Student: The target is the mycothiol-dependent maleylpyruvate isomerase metal-binding domain-containing protein from Nocardioidaceae.

Target sequence: MTQTLPGSVELLDRALGYTRARLAVVHSELLCRPTPCEGWTLADLLAHLEDGLDTFTEAAGGAVEVRGGSTAAGRLDSLRDKACALLAAWSEPTPGDVVIETAGAHVDLAAPTLVATAALEVTVHGWDVGQSTGERAAIPANLAQHLLPIAHRLVGAGDRGARFKRARPVPAMAPYDQRLLGFLGRT

Starting binder: MSLEEELRELLLKSETVRIYKRDGKVVVSDGNGEVVFDEMSEKVIVMVIQSIIEVKREKREQQ

Predicted complex (target, then binder):
Amino acid sequence: MTQTLPGSVELLDRALGYTRARLAVVHSELLCRPTPCEGWTLADLLAHLEDGLDTFTEAAGGAVEVRGGSTAAGRLDSLRDKACALLAAWSEPTPGDVVIETAGAHVDLAAPTLVATAALEVTVHGWDVGQSTGERAAIPANLAQHLLPIAHRLVGAGDRGARFKRARPVPAMAPYDQRLLGFLGRT
Amino acid sequence: MSLEEELRELLLKSETVRIYKRDGKVVVSDGNGEVVFDEMSEKVIVMVIQSIIEVKREKREQQ
Repeated sequence: MTQTLPGSVELLDRALGYTRARLAVVHSELLCRPTPCEGWTLADLLAHLEDGLDTFTEAAGGAVEVRGGSTAAGRLDSLRDKACALLAAWSEPTPGDVVIETAGAHVDLAAPTLVATAALEVTVHGWDVGQSTGERAAIPANLAQHLLPIAHRLVGAGDRGARFKRARPVPAMAPYDQRLLGFLGRT
Repeated sequence: MSLEEELRELLLKSETVRIYKRDGKVVVSDGNGEVVFDEMSEKVIVMVIQSIIEVKREKREQQ
């Protein structure tokens, strides 16, 4: 049931590796291409990914900025640096409950949840990048296998329309990546 | 007005927020104002993070 922080950090590391490979083929001529995120170009998706990396990193520090991110120039190099920063921020020996703290309360396990959420977001948007660039590497089966229960736990049963499309039926024997993408309303 | 709409209004005004637990509820605060969600759950925490990411995008587009 409950993710451990070291297990979640390992999952995030795998997610970043997958998505870094997808990002490696991006160049300026591709930035106007559509993505599976309706209405978003690849440039929009990369900006969103950057905002996500920043937010998850800042959550490790306890205060989250609500400012716009960097300009489009240099974003690919910035994404690479921010992926490293995210992993480093959560790999510290004793990150606290950076999202949740109360005086006299029990230690909350919010940190594993945040890191697991980051792993899911990074992986799914890495897949979206690949769809946009045409370099369509499947999400590795082991990564998808571990992300699938996280997705079921963290994503609401009914689609909101704003974040995820309606879950799509997928055969029970389908590969884990297809089960994960189907649950998230992607194909 | 829903709590999600109140959160969005707070985030649009704020430069920095803290997210913490108070009496079993999730609180998001910029020091001047706050939004309090009636339950402490993983889904509320995720919704708060996603709202922040969305507002970052909106503020970037306004610059």

Tutor: Every structure and binding outcome here is computed, not measured.

Student: K21F+E42K+R60N in the binder: keep or toss? Lys21 has no steady contact, Glu42 pairs with target Arg153 and hydrogen-bonds to Thr113, and Arg60 pairs with target Asp51.

Tutor: Toss; predicted binding worsens sharply. Phe21 finds target Ile100 and Ala110, but both salt bridges disappear and Lys42 puts a positive charge beside Arg153. The lost pairings probably outweigh the new packing.

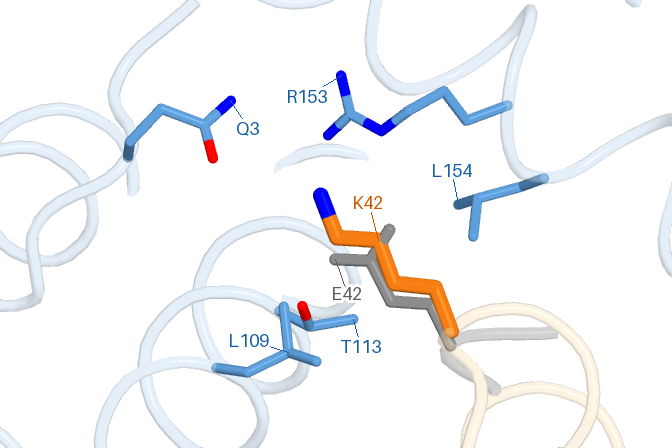
E42K near target Thr113 and Arg153, with the old side chain gray, the new one orange and target residues blue. Only one of the repeated predictions is pictured each time, with dashes for its possible hydrogen bonds; the text follows the consensus of the predictions, so the two can differ.

Student: What would you anticipate from E42R+R57K? Glu42 has that bridge to target Arg153, while Arg57 grazes target Trp40 and Asp51.

Tutor: A predicted decline. Lys57 grazes the same residues, and Arg42 retains the hydrogen bond to target Thr113 but faces Arg153. Repulsion replacing attraction is the likely cost.

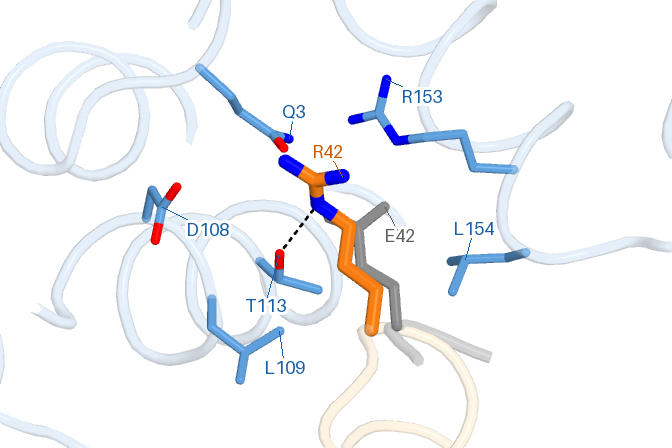
E42R near target Thr113, Arg153 and Leu154.

Student: What's the likely effect of L11R+R18S+R60E? Leu11 rests on target Val66, Arg18 on target Ala63, and Arg60 bridges to target Asp51.

Tutor: Likely a large loss in binding. No reliable pose emerges, so there are no contacts to read. Glu60 would face another acid, and Arg11 would bring charge to a greasy contact; either could contribute.

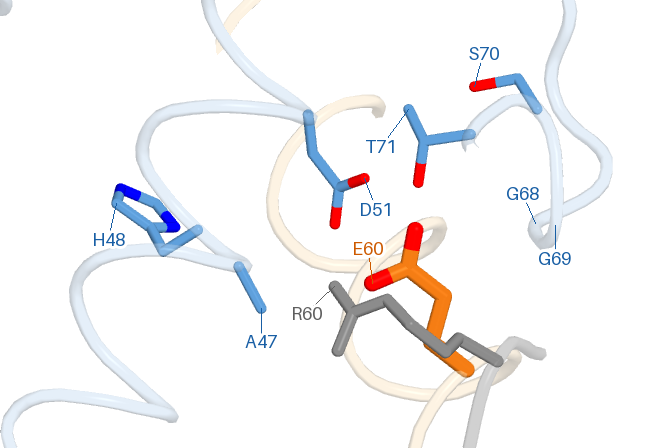
R60E near target Ala47, His48 and Asp51.

Student: Would binding suffer with I49W+K59E? Ile49 sits against target Thr55, Phe56 and Leu114, and Lys59 hydrogen-bonds to the backbone of target Val66.

Tutor: Yes, predicted binding suffers badly. Trp49 reaches target Ala59 and Val64 but leaves Phe56, while Glu59 trades Val66 for a bridge to target Arg67 and a bond to Gly68. Tryptophan may be too bulky for this hydrophobic patch, though neither change is tested alone.

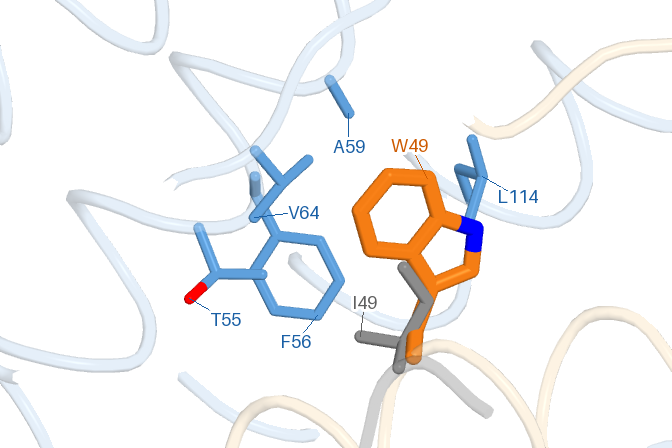
I49W among target Thr55, Phe56, Ala59, Val64 and Leu114.

Student: Should E4W+I53N count as a gain-of-binding variant? Glu4 has no steady contact, and Ile53 lies against target Asp51, Gly52 and Thr55.

Tutor: No, it is predicted to lose binding. Trp4 finds no partner. Asn53 hydrogen-bonds to target Thr55 but gives up the packing, which suggests a nonpolar side chain covers this helix surface better.

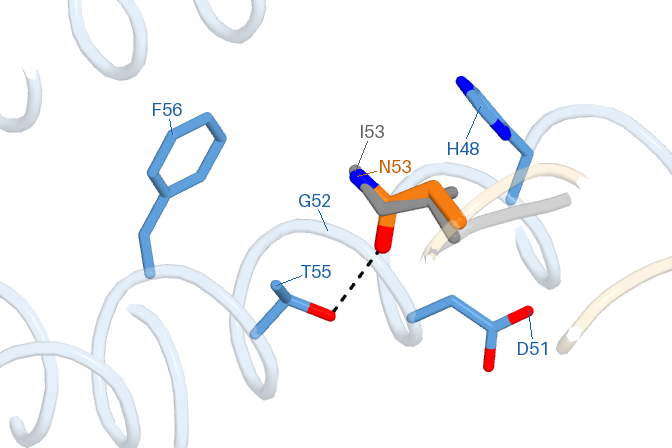
I53N near target Asp51, Gly52 and Thr55.

Student: Keep or toss I45M+K56E? Ile45 touches target Ala110 and Leu114; Lys56 touches target Asp51, hydrogen-bonds to Thr55 and pairs with Glu58.

Tutor: Toss; predicted binding falls steeply, and the model cannot place the binder with confidence. An acid between the target's Asp51 and Glu58 is a plausible cause, though Met45 may contribute.

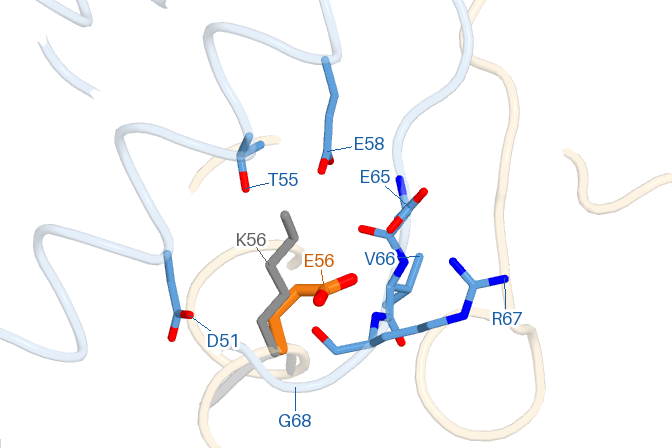
K56E near target Asp51, Thr55 and Glu58, with the variant laid onto the earlier design's pose.

Student: What do you expect from Y20H+R57V? Tyr20 only brushes target Glu101, and Arg57 target Trp40 and Asp51.

Tutor: A decline in predicted binding. Both replacements also make only glancing contact, and binder Lys56 loses its bridge to target Glu58. Removing positive charge near target Asp51 might matter, but the contacts explain little.

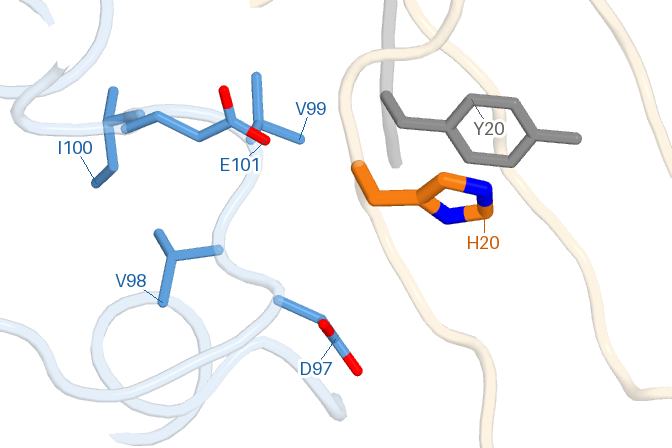
Y20H near target Val99 and Glu101.

Student: What is E4Y+K21L likely to do? Neither original residue has a steady target contact.

Tutor: Likely no real change, so the starting binder remains the current lead. Tyr4 finds nothing, and Leu21 meets target His106, apparently too peripheral a contact to help.

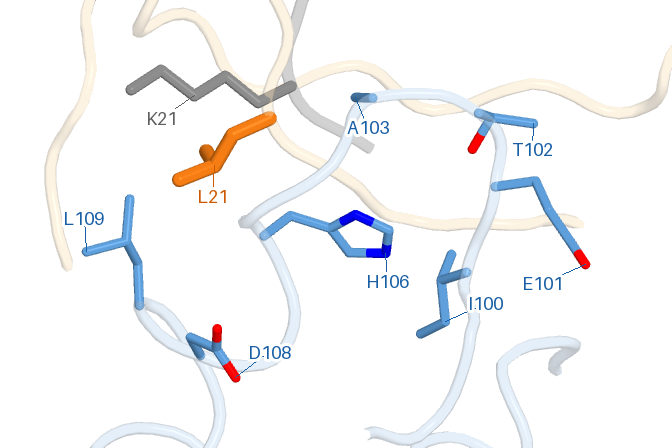
K21L near target Thr102 and His106.

Student: Would V17W+I53L hurt binding? Val17 pairs backbone to backbone with target Val64 and touches Val66; Ile53 covers target Asp51, Gly52 and Thr55.

Tutor: Yes, heavily, in the prediction. Trp17 keeps the backbone bond and leans on both valines, while Leu53 reaches target His48 and leaves Gly52. Binder Leu11 and Ile52 lose their contacts with target Val66 and Thr55, respectively, so the large ring may be disturbing the fit.

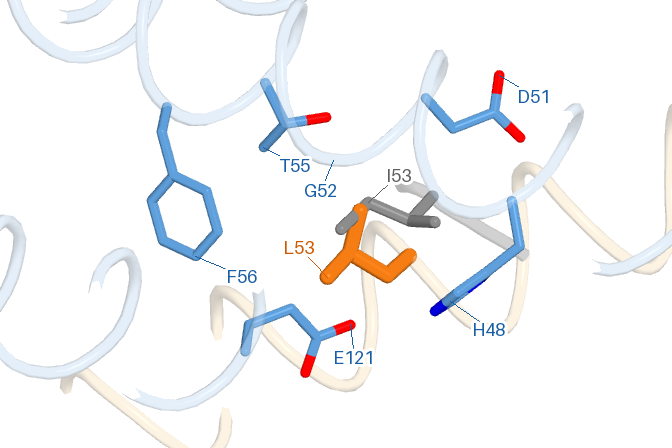
I53L near target His48, Asp51 and Thr55.

Student: Is Q50W+I53L a gain-of-binding variant? Gln50 rests on target Arg163, and Ile53 on target Asp51, Gly52 and Thr55.

Tutor: Yes, it gains predicted binding and becomes the current lead. Trp50 hydrogen-bonds to target Glu121 and nestles against Leu154, Asp159, Arg163 and Phe164. Leu53 adds target His48, and binder Glu4 and Glu54 both pair with target Arg163. Tryptophan's broad ring and NH plausibly suit this partly polar site, but its share isn't isolated. Leu53 appears in both a loss and a gain, so its partner change evidently matters.

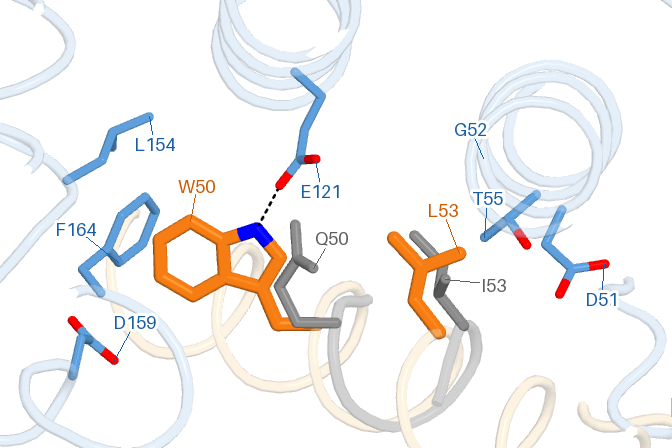
Q50W+I53L near target Asp51, Thr55, Glu121, Leu154 and Phe164.

Student: On that lead, keep or toss T16K+I49M+S51T? Thr16 touches target Ala63, Ile49 target Thr55, Phe56 and Leu114, and Ser51 just grazes target Arg163.

Tutor: Keep; predicted binding improves, making this the current lead. Lys16 lies against target Glu65, Met49 holds the same three partners, and Thr51 still only grazes. Flexible methionine may fit where tryptophan seemed too large, and lysine may favor the acidic neighbor. Yet several contacts with target Val66 fade, so the gain isn't clearly explained.

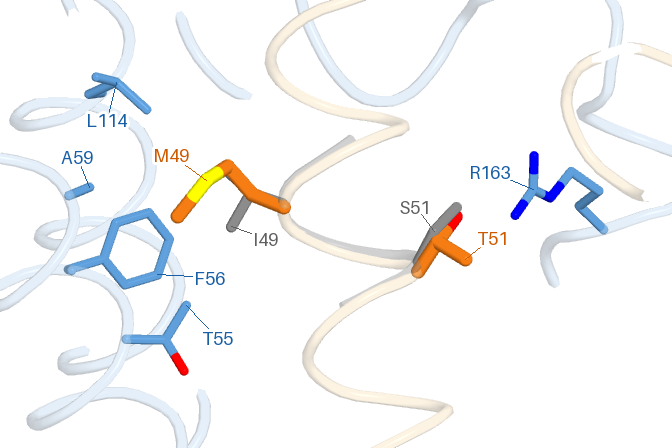
I49M+S51T near target Thr55, Phe56, Leu114 and Arg163.

Student: What would you anticipate from K13N+E15K? Lys13 has no steady contact; Glu15 bonds backbone to backbone with target Val66 and pairs with Arg67.

Tutor: Essentially no predicted change, so the lead stays. Asn13 finds no partner. Lys15 loses the bridge but rests on target Arg67 and keeps the backbone bond, which may be what matters here.

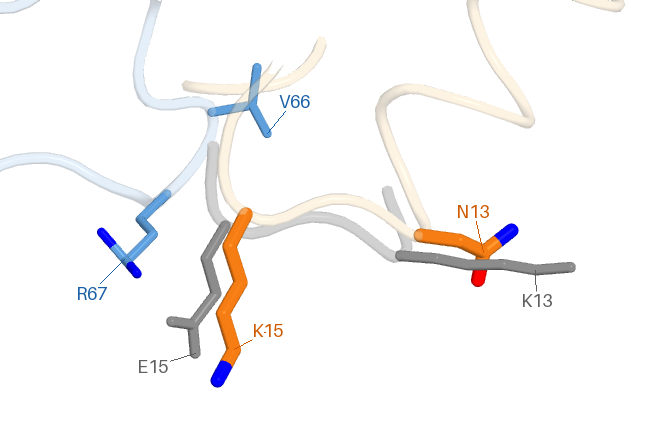
K13N+E15K near target Val66 and Arg67.

Student: What's the likely effect of E15W+K21R? Glu15 has those same contacts, and Lys21 brushes target Ala105.

Tutor: Likely no real difference, and neither change is adopted. Trp15 also keeps the backbone bond and lies on target Arg67, while Arg21 meets target Val107. The side chain at 15 seems to matter little.

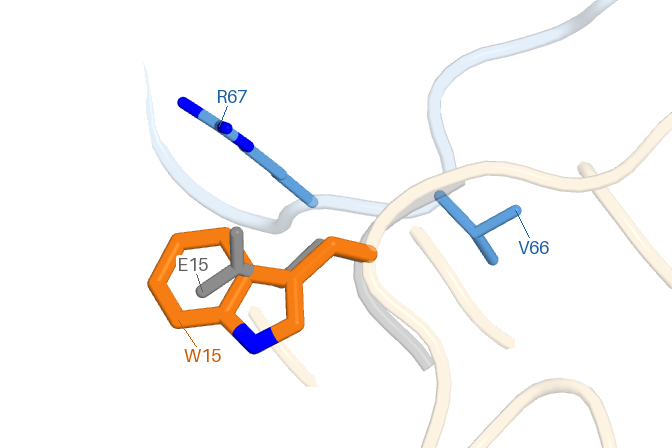
E15W beside target Val66 and Arg67.

Student: Would binding suffer with K43Y+K59R? Lys43 grazes target Arg153; Lys59 bonds to the backbone of target Val66 and rests on Arg67.

Tutor: No, it is predicted to hold steady, and the lead stays. Tyr43 only brushes target Leu154 and Gly156. Arg59 loses the bond and sits near the like-charged Arg67, but binder Leu11 and Val17 regain target Val66, perhaps compensating.

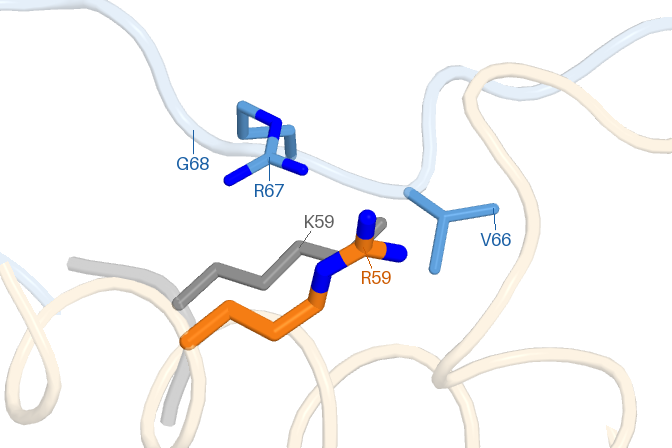
K59R near target Val66, Arg67 and Gly68.

Student: Does E4Q+E15K+Y20V gain binding? Glu4 pairs with target Arg163, Glu15 contacts target Val66 and Arg67, and Tyr20 has no steady partner.

Tutor: No, it is predicted to be neutral, leaving the lead in place. Both salt bridges go, Lys15 retains its backbone bond, and Val20 finds nothing. Those bridges look dispensable, though renewed packing on target Val66 could mask a cost.

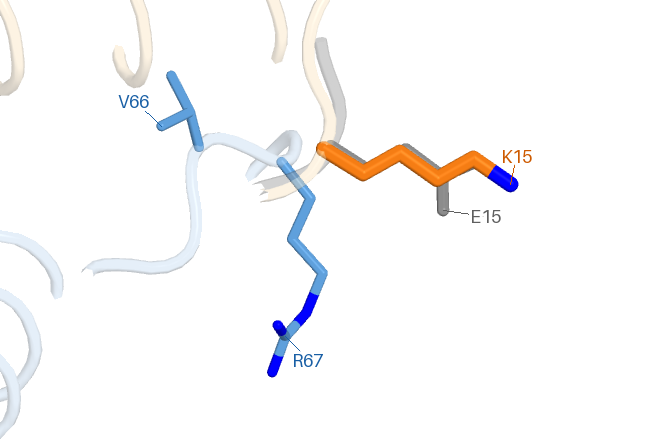
E15K beside target Val66 and Arg67.

Student: R60F+Q63K: keep or toss? Arg60 touches target Ala47 and pairs with Asp51; Gln63 skims target Gly68 and Gly69.

Tutor: Toss; predicted binding drops sharply. Lys63 skims the same glycines, while Phe60 rests on target Gly69 without the salt bridge. Binder Ile19 also loses its backbone bond to target Gly62. Every variant replacing Arg60 fares much worse, which suggests its charge matters, although each carries other changes.

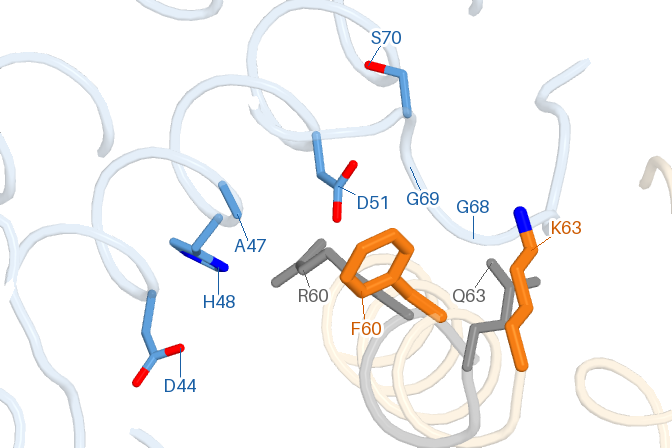
R60F+Q63K near target Ala47, Asp51, Gly68 and Gly69.

Student: What do you expect from L53F+K56R? Leu53 covers target His48, Asp51, Gly52 and Thr55; Lys56 touches target Asp51 and Val66 and bonds to Thr55.

Tutor: A steep predicted decline. Arg56 bridges to target Asp54 and Glu58, and Phe53 reaches target Phe56 and Glu121, but both leave Asp51, and binder Trp50 loses its bond to Glu121. The larger side chains may crowd the core despite their added contacts.

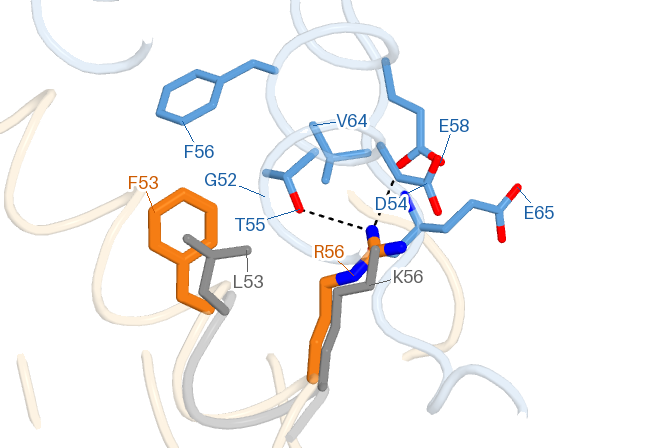
L53F+K56R near target Asp54, Thr55, Phe56 and Glu58.

Student: Which design is best overall?

Tutor: The current lead, carrying T16K+I49M+Q50W+S51T+I53L. It has a confidently modelled interface and is predicted to bind better than the start.

Its sequence: MSLEEELRELLLKSEKVRIYKRDGKVVVSDGNGEVVFDEMSEKVIVMVMWTILEVKREKREQQ

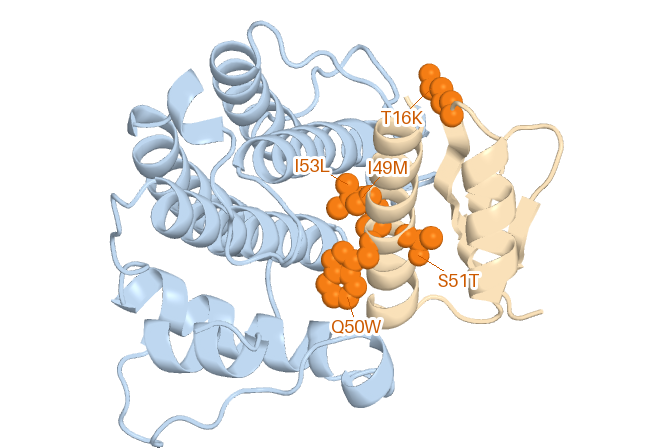
The final complex, with the target pale blue, the binder pale orange and side chains that differ from the start as orange spheres.

Student: So what does this target want from a binder?

Tutor: The predictions favor a binder helix with a well-fitted nonpolar core: Ile45 and Met49 against target Leu114, Leu53 over target Gly52 and Thr55, and Trp50 reaching target Phe164 while bonding to Glu121. Around it they favor complementary charges, with Glu42 facing target Arg153, and Lys56 and Arg60 near target Asp51. Binder residues 15, 17 and 19 supply backbone bonds to target Val66, Val64 and Gly62, while the side chains at 4, 13, 15, 21 and 43 appear tolerant.

Since the changes come in groups, the cautions are inferences: avoid positive charge at 42, an acid or arginine at 56, loss of Arg60, a polar residue at 53, and large aromatic rings at 17, 49 or 53.